Scientist: The target is a YqaJ viral recombinase domain-containing protein from Bipolaris.

Target sequence: MSKFAPDNPESLKRAILRRAKDNSYKVGRIAALDYGWEAWVQADLGCYLSVEADTTEAVLQREEYPYGDGRRVDLGIYGPENIPWHWIEIKTQTPSQGKQDFLDNLMADWAKLDDVVVGQHHARLWAVGFWQSDGQGKPKGFANWDFEVANGMNVLYRTKYNPKFSKL

Starting antibody Fv, numbered sequentially along each chain: VH: EVQLVQSGAEVKKPGSSVKVSCKASGGSFSESSISWVRQAPGQGLEWMGVIVLKYGLIDYAQKFQGRVTITADESTSTAYMELSSLRSEDTAVYYCARLTLDEGGKYRPYWGQGTLVTVSS VL: NFMLTQPHSVSESPGKTVTISCTRSSGGTDNFLAQWYQQRPGSAPTTVIYRNSNRPSGVPDRFSGSIDSSSNSASLTISGLKTEDEADYYCQSTLLGKLYRVFGGGTKLTVL

Predicted complex (target, then binder):
Amino acid sequence: MSKFAPDNPESLKRAILRRAKDNSYKVGRIAALDYGWEAWVQADLGCYLSVEADTTEAVLQREEYPYGDGRRVDLGIYGPENIPWHWIEIKTQTPSQGKQDFLDNLMADWAKLDDVVVGQHHARLWAVGFWQSDGQGKPKGFANWDFEVANGMNVLYRTKYNPKFSKL
Amino acid sequence: EVQLVQSGAEVKKPGSSVKVSCKASGGSFSESSISWVRQAPGQGLEWMGVIVLKYGLIDYAQKFQGRVTITADESTSTAYMELSSLRSEDTAVYYCARLTLDEGGKYRPYWGQGTLVTVSS
Amino acid sequence: NFMLTQPHSVSESPGKTVTISCTRSSGGTDNFLAQWYQQRPGSAPTTVIYRNSNRPSGVPDRFSGSIDSSSNSASLTISGLKTEDEADYYCQSTLLGKLYRVFGGGTKLTVL
């Protein structure tokens, strides 16, 4: 297993996919709780990254405020000098939510990330969707997104630096 | 093996400028941040500003905004702090401090030896 | 835009434990990060704690740092005091996502 490098987007991608794979056996039960399971995914991924961060001095925080207007992001990862390295928006599908509504909300998160002001020049921005696999492939309209099936869990994600300001 | 060596002491007149250098060795300079901190005689530490080299980010303390300029030259692994319009109260020891990665992926702080700048007529 | 308050001086005997406080003037839900620096007379500062509780290589484990969100404060604790610990101690803080730093006024530790 590759060592976690918190400032490296590829390392974060591998961590996200690893959590989806390792948790797949319980996702069906959690997803069936018709409250949504975003908070559980945030906590699980946050816990995992927090353990990895103890070895690398990265700081993980939930429910941060990078938009400057009271809106929150699900997870933030900071490096030294309090430099935000990643801002992560998470969506999950519940049984009562139609898949198109879930996908629309995920795309809305992707668009919302352009409004980030804290770390707008350098932080990596992520929109990540999780749902239980049904044997279907990548959803239509998501050609520019990455799609993985991690042991029965679908992971649909996209990442960027802010295109208006990033020098990276 | 990481070292920070600062330029020598300087005596300056009021109204002039001073440029203090901080040469780094060891580690990856481009992965570092360099902070500047001063200490007037008998006084505490005062943060002046920082440059985060990986991202080209610079910030200054409000007190020094407009008088301080922090730069770096990656080809010589040297950071600079220039303070203009010097006054007698700018007499202080000026320190650079570096934060860089070690081989275990942890950030490590290092301090320069300090540069005394005396502002007198 | 905040201030850090430290006691001006503290003293304690060799072998005992001392705690130096650092209180931030404004609080809330903001993340609080604290660093601690030791400065012996005539010397450059050295970092003894960064990011609340981490010790740089070479700092004895009798130095520990903590934060208390309910009181908006950080603490440096030095156990097993030695005469060599006599120094000025500065806290420094910032908020996550900000570059600027604020130093406390410093605390003179006397080991009697």

Colleague: Every structure and binding outcome here comes from computation rather than experiment.

Scientist: Does a candidate with glutamate in place of heavy-chain Lys54 and isoleucine in place of heavy-chain Leu57, both in CDR-H2, outperform the start?

Colleague: No, it is predicted to underperform, so the start remains the incumbent. Lys54 forms a salt bridge with target Asp7, and Leu57 rests against target His122. Glutamate could repel Asp7, but the new pose is uncertain and neither mutation is isolated.

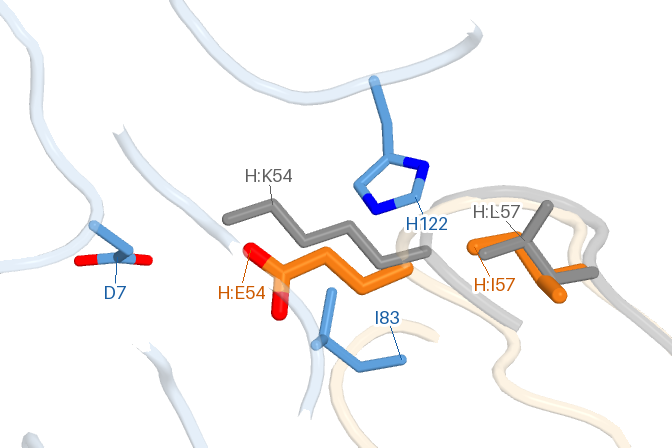
Heavy-chain Glu54 and Ile57 overlaid on the earlier pose near target Asp7 and His122, with old side chains gray, new ones orange and target residues blue. Only one of the repeated predictions is pictured each time, with dashes for its possible hydrogen bonds; some don't hold up in repeat predictions, and the text doesn't count them.

Scientist: Does threonine in place of light-chain Asn31, in CDR-L1, tighten binding?

Colleague: No, predicted binding is about as tight, so asparagine stays. A hydrogen bond to target Glu64 gives way to hydrogen bonding and packing with target Gln61, while heavy-chain Tyr55 loses its packing against target Trp85. The exchange looks roughly even.

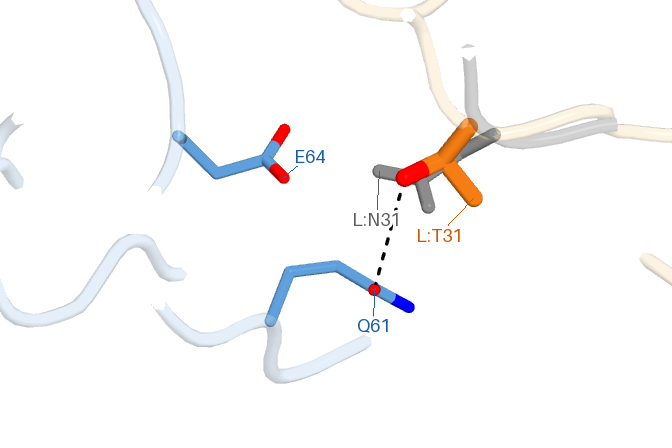
Threonine in place of light-chain Asn31, with target Gln61 and Glu64.

Scientist: True or false: methionine in place of heavy-chain Leu57 weakens binding.

Colleague: False; modelled binding is roughly equal, and leucine stays. Both hydrophobic side chains lie against target His122, apparently doing the same job.

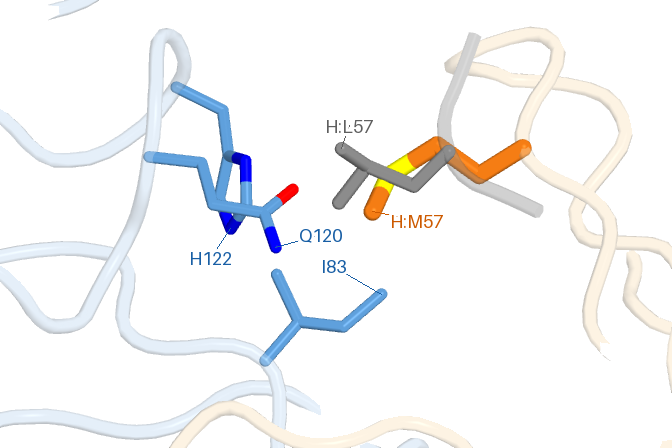
Methionine in place of heavy-chain Leu57, with target Ile83 and His122.

Scientist: Would asparagine in place of heavy-chain Ser33, in CDR-H1, plus histidine in place of light-chain Arg101, in CDR-L3, disrupt binding?

Colleague: Yes, predicted binding suffers severely, and both are dropped. The original residues converge on target Glu81: serine hydrogen-bonds to it, while arginine pairs with its charge and bonds to its backbone. No reliable pose emerges, but asparagine may crowd the site, and the shorter, mostly neutral histidine probably cannot replace that salt bridge.

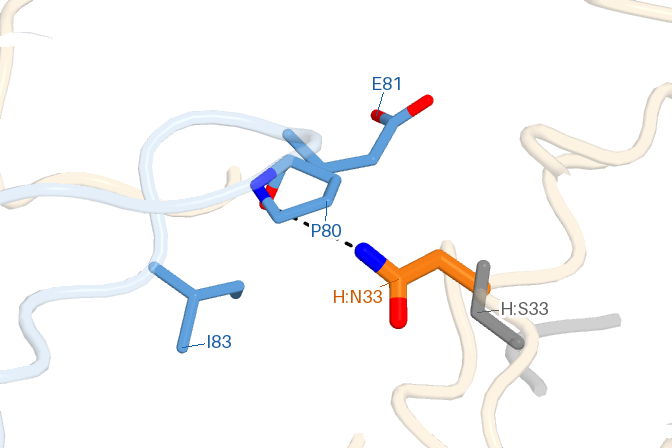
Asparagine in place of heavy-chain Ser33, with target Pro80, Glu81 and Ile83.

Scientist: True or false: asparagine in place of light-chain Leu96, in CDR-L3, changes binding very little.

Colleague: True, as modelled, and the incumbent stands. Leucine packs against target Gln61, Tyr78 and Asn82. Asparagine instead hydrogen-bonds to target Glu64, which may offset the lost packing.

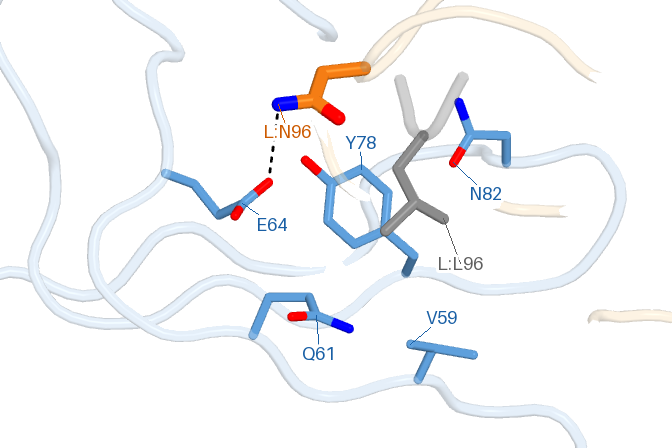
Asparagine in place of light-chain Leu96, with target Gln61, Glu64, Tyr78 and Asn82.

Scientist: Is it correct that asparagine in place of light-chain Arg51, in CDR-L2, with histidine in place of light-chain Leu95, in CDR-L3, beats the incumbent?

Colleague: No, the pair is predicted to do worse and is set aside. Arg51 hydrogen-bonds to the target backbone at Glu57 and Gly79 and leans on Val59, whereas Leu95 only grazes target Asn82. Asparagine may lack the reach, though there is no dependable pose and either mutation could be responsible.

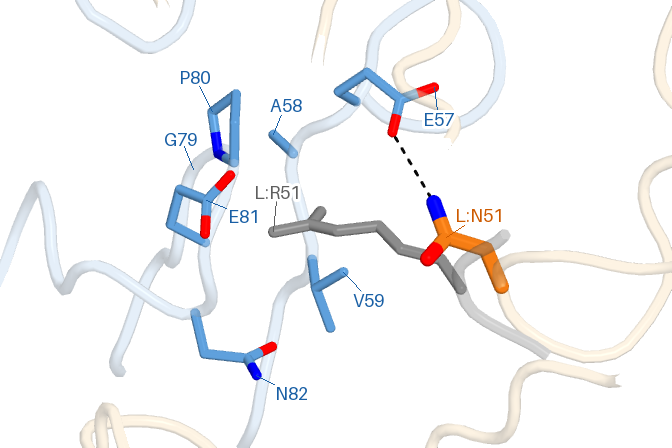
Asparagine in place of light-chain Arg51, with target Glu57, Val59 and Gly79.

Scientist: Is binding tighter with threonine in place of heavy-chain Val52, in CDR-H2, and phenylalanine in place of heavy-chain Tyr107, in CDR-H3?

Colleague: No, it is predicted to be far weaker, so neither is kept. Val52 packs against target Ile83, and Tyr107 against target Pro80. One mutation brings a hydroxyl to a nonpolar contact and the other removes one from a ring. With the pose unresolved, the contacts don't explain so large a loss.

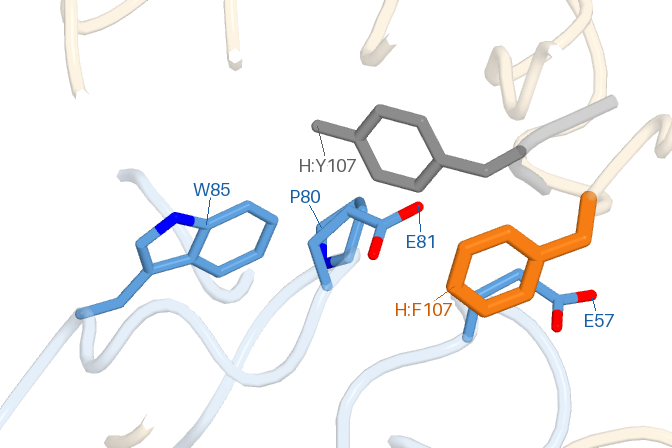
Phenylalanine in place of heavy-chain Tyr107, with target Glu57, Pro80 and Trp85.

Scientist: True or false: lysine in place of both heavy-chain Leu101, in CDR-H3, and light-chain Arg101 loosens binding.

Colleague: False; predicted binding is far tighter, and this candidate becomes the incumbent. Where leucine has no lasting contact, heavy-chain Lys101 forms a salt bridge with target Asp7. Light-chain Lys101 preserves the bridge to target Glu81, and heavy-chain Tyr107 gains a backbone hydrogen bond to target Glu57. The added charge pair plausibly helps, but the two mutations' contributions cannot be separated.

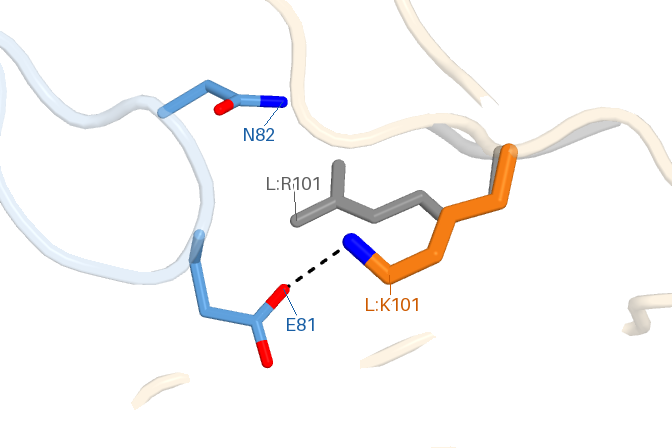
Lysine in place of light-chain Arg101, with target Glu81 and Asn82.

Scientist: Would arginine in place of heavy-chain Tyr107 and phenylalanine in place of light-chain Arg51 disrupt binding?

Colleague: Yes, computed binding falls sharply, and both are discarded. In the incumbent, Tyr107 engages target Pro80 and Glu57, and Arg51 now rests on target Thr56. The candidate cannot be placed reliably, but losing a ring against proline, or a positive charge at the light-chain position, could be costly.

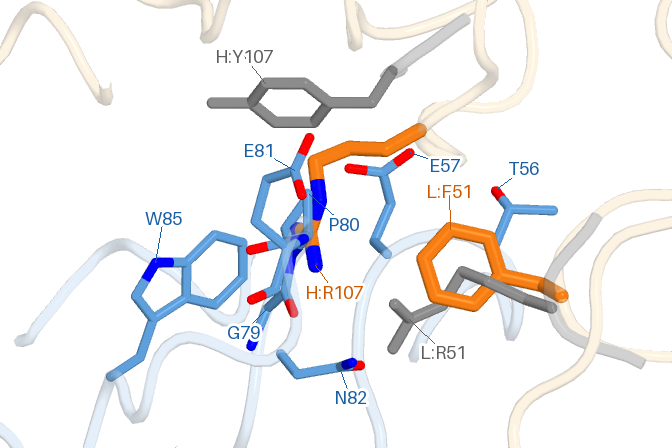
Heavy-chain Arg107 and light-chain Phe51 overlaid on the earlier pose, with target Thr56, Glu57 and Pro80.

Scientist: True or false: tyrosine in place of heavy-chain Lys106, in CDR-H3, makes little difference.

Colleague: False; predicted binding deteriorates, so lysine stays. Despite sitting near the like-charged target Lys3, it packs against target Asp54 and Glu57 and forms a salt bridge with Asp54. Tyrosine offers only a hydrogen bond to Asp54's backbone, and heavy-chain Lys101 loses its bridge to target Asp7. Losing both charge pairs probably matters.

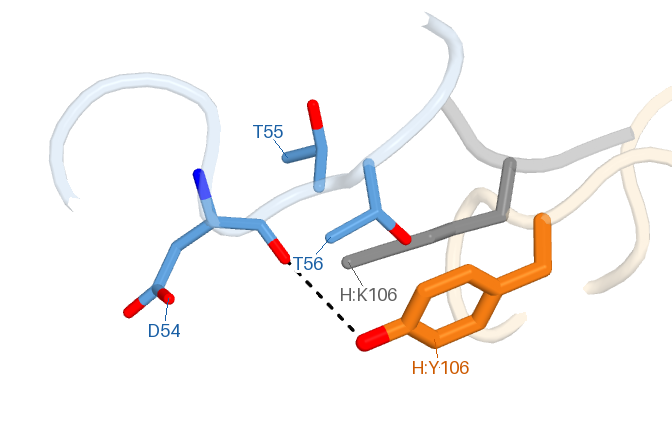
Tyrosine in place of heavy-chain Lys106, with the old binder overlaid on the new pose near target Asp54 and Thr56.

Scientist: Does isoleucine in place of heavy-chain Leu57, with threonine in place of light-chain Gly97, in CDR-L3, outperform the incumbent?

Colleague: No, it underperforms in the predictions and is dropped. Isoleucine still meets target His122. Threonine packs against target Tyr78 and Val118, but glycine's backbone-to-backbone hydrogen bond with target Asn82 disappears, as does heavy-chain Val52's contact with target Ile83. The loop may need glycine's flexibility, though isoleucine could share the blame.

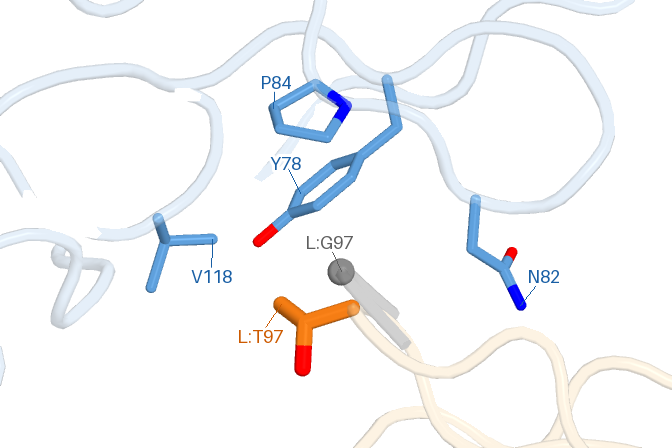
Threonine in place of light-chain Gly97, with target Tyr78, Asn82 and Val118.

Scientist: Does asparagine in place of heavy-chain Leu57, with glutamine in place of heavy-chain Arg108, in CDR-H3, give tighter binding?

Colleague: No, modelled binding is much weaker, and the incumbent holds. Asparagine trades packing against target His122 for a hydrogen bond, and glutamine loses arginine's glancing contact with target Thr56. Reduced hydrophobic contact, reduced positive charge near an acidic surface, or both could account for it.

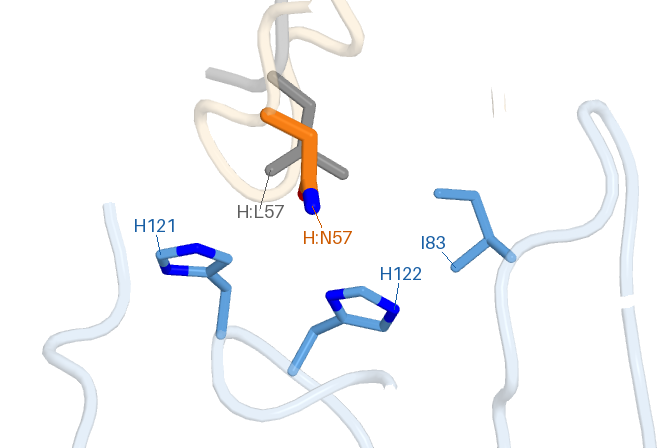
Asparagine in place of heavy-chain Leu57, with target Ile83 and His122.

Scientist: True or false: glutamine in place of light-chain Arg51 weakens binding.

Colleague: True, by a large predicted margin, so arginine stays. Its contact with target Thr56 goes, glutamine finds no stable partner, and the bridge from heavy-chain Lys101 to target Asp7 is lost. This single mutation suggests that arginine's length and charge help seat the binder, consistent with the asparagine and phenylalanine candidates.

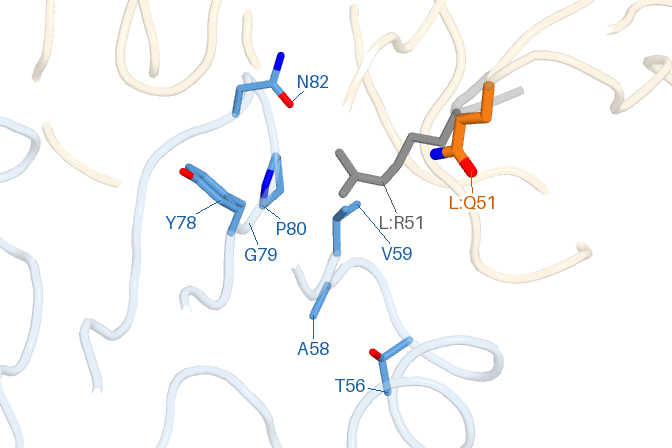
Glutamine in place of light-chain Arg51, with target Thr56, Val59 and Gly79.

Scientist: Would isoleucine in place of light-chain Asn31 and serine in place of light-chain Lys98, in CDR-L3, disrupt binding?

Colleague: No, predicted binding looks undisturbed, though neither is adopted. Isoleucine replaces the incumbent's hydrogen bond to target Gln61 with packing against target Val59 and Gln61, apparently an even trade. Serine, like lysine, only brushes target Glu81 and Asn82.

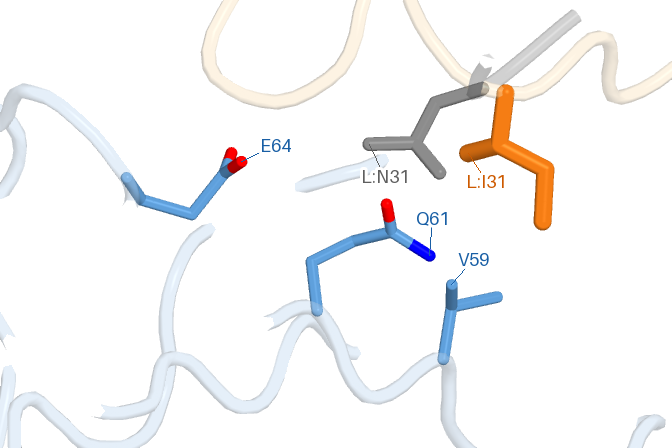
Isoleucine in place of light-chain Asn31, with target Val59 and Gln61.

Scientist: True or false: glycine in place of light-chain Thr94, in CDR-L3, changes binding very little.

Colleague: False; predicted binding improves, making this the incumbent. Threonine packs against target Asn82, which glycine hardly reaches, so the contacts don't explain the gain. Perhaps glycine lets the loop settle more comfortably.

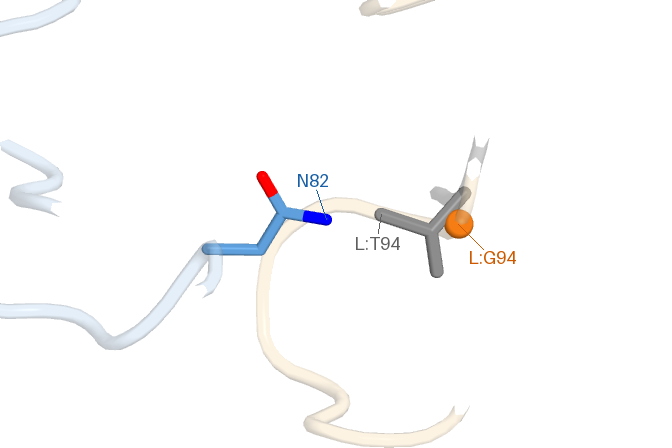
Glycine in place of light-chain Thr94, with target Asn82.

Scientist: Is it correct that asparagine in place of light-chain Leu95 outperforms that incumbent?

Colleague: No, computed performance is on par, and leucine stays. Both hydrogen-bond to target Asn82 through their backbone, which may be why the swap matters little.

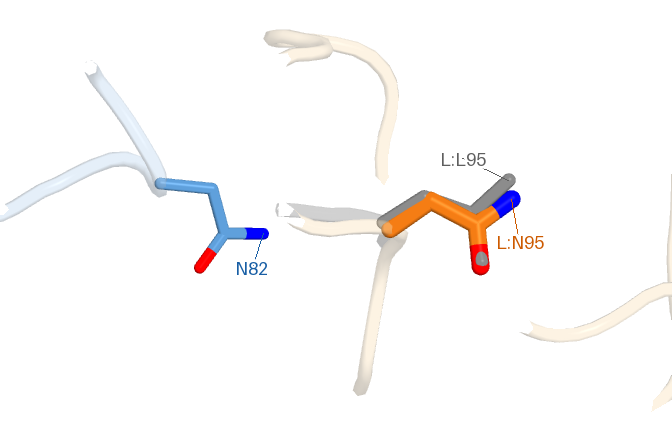
Asparagine in place of light-chain Leu95, with target Asn82.

Scientist: Which design is best overall?

Colleague: The one carrying heavy-chain Lys101 with light-chain Gly94 and Lys101. It is predicted to bind far better than the start, with a confidently modelled interface.

Its sequence: VH: EVQLVQSGAEVKKPGSSVKVSCKASGGSFSESSISWVRQAPGQGLEWMGVIVLKYGLIDYAQKFQGRVTITADESTSTAYMELSSLRSEDTAVYYCARLTKDEGGKYRPYWGQGTLVTVSS VL: NFMLTQPHSVSESPGKTVTISCTRSSGGTDNFLAQWYQQRPGSAPTTVIYRNSNRPSGVPDRFSGSIDSSSNSASLTISGLKTEDEADYYCQSGLLGKLYKVFGGGTKLTVL

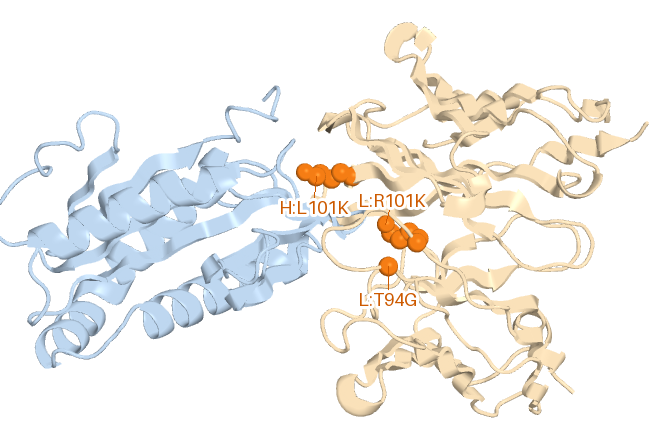
The final complex, with the target pale blue, the binder pale orange and side chains differing from the start as orange spheres.

Scientist: What does this target want from a binder?

Colleague: The predictions favor positive side chains facing its acidic residues: heavy-chain Lys54 and Lys101 at target Asp7, heavy-chain Lys106 near target Asp54 and Glu57, and light-chain Lys101 at target Glu81, supported by the small heavy-chain Ser33. They also favor the long light-chain Arg51, which reaches the target backbone at Gly79.

Packing comes from heavy-chain Val52, Tyr55, Leu57 and Tyr107, hydrophobic or aromatic residues around target Pro80, Glu81, Ile83, Trp85 and His122. Near target Asn82, the preferred design uses backbone hydrogen bonds and has glycine at light-chain positions 94 and 97. Light-chain positions 31, 95 and 96 tolerate both polar and nonpolar residues.

The clearest things to avoid are replacing light-chain Arg51 or heavy-chain Lys106. Paired mutations also argue, less directly, against putting an acid beside target Asp7, disturbing the partners of target Glu81, or making the hydrophobic heavy-chain contacts polar.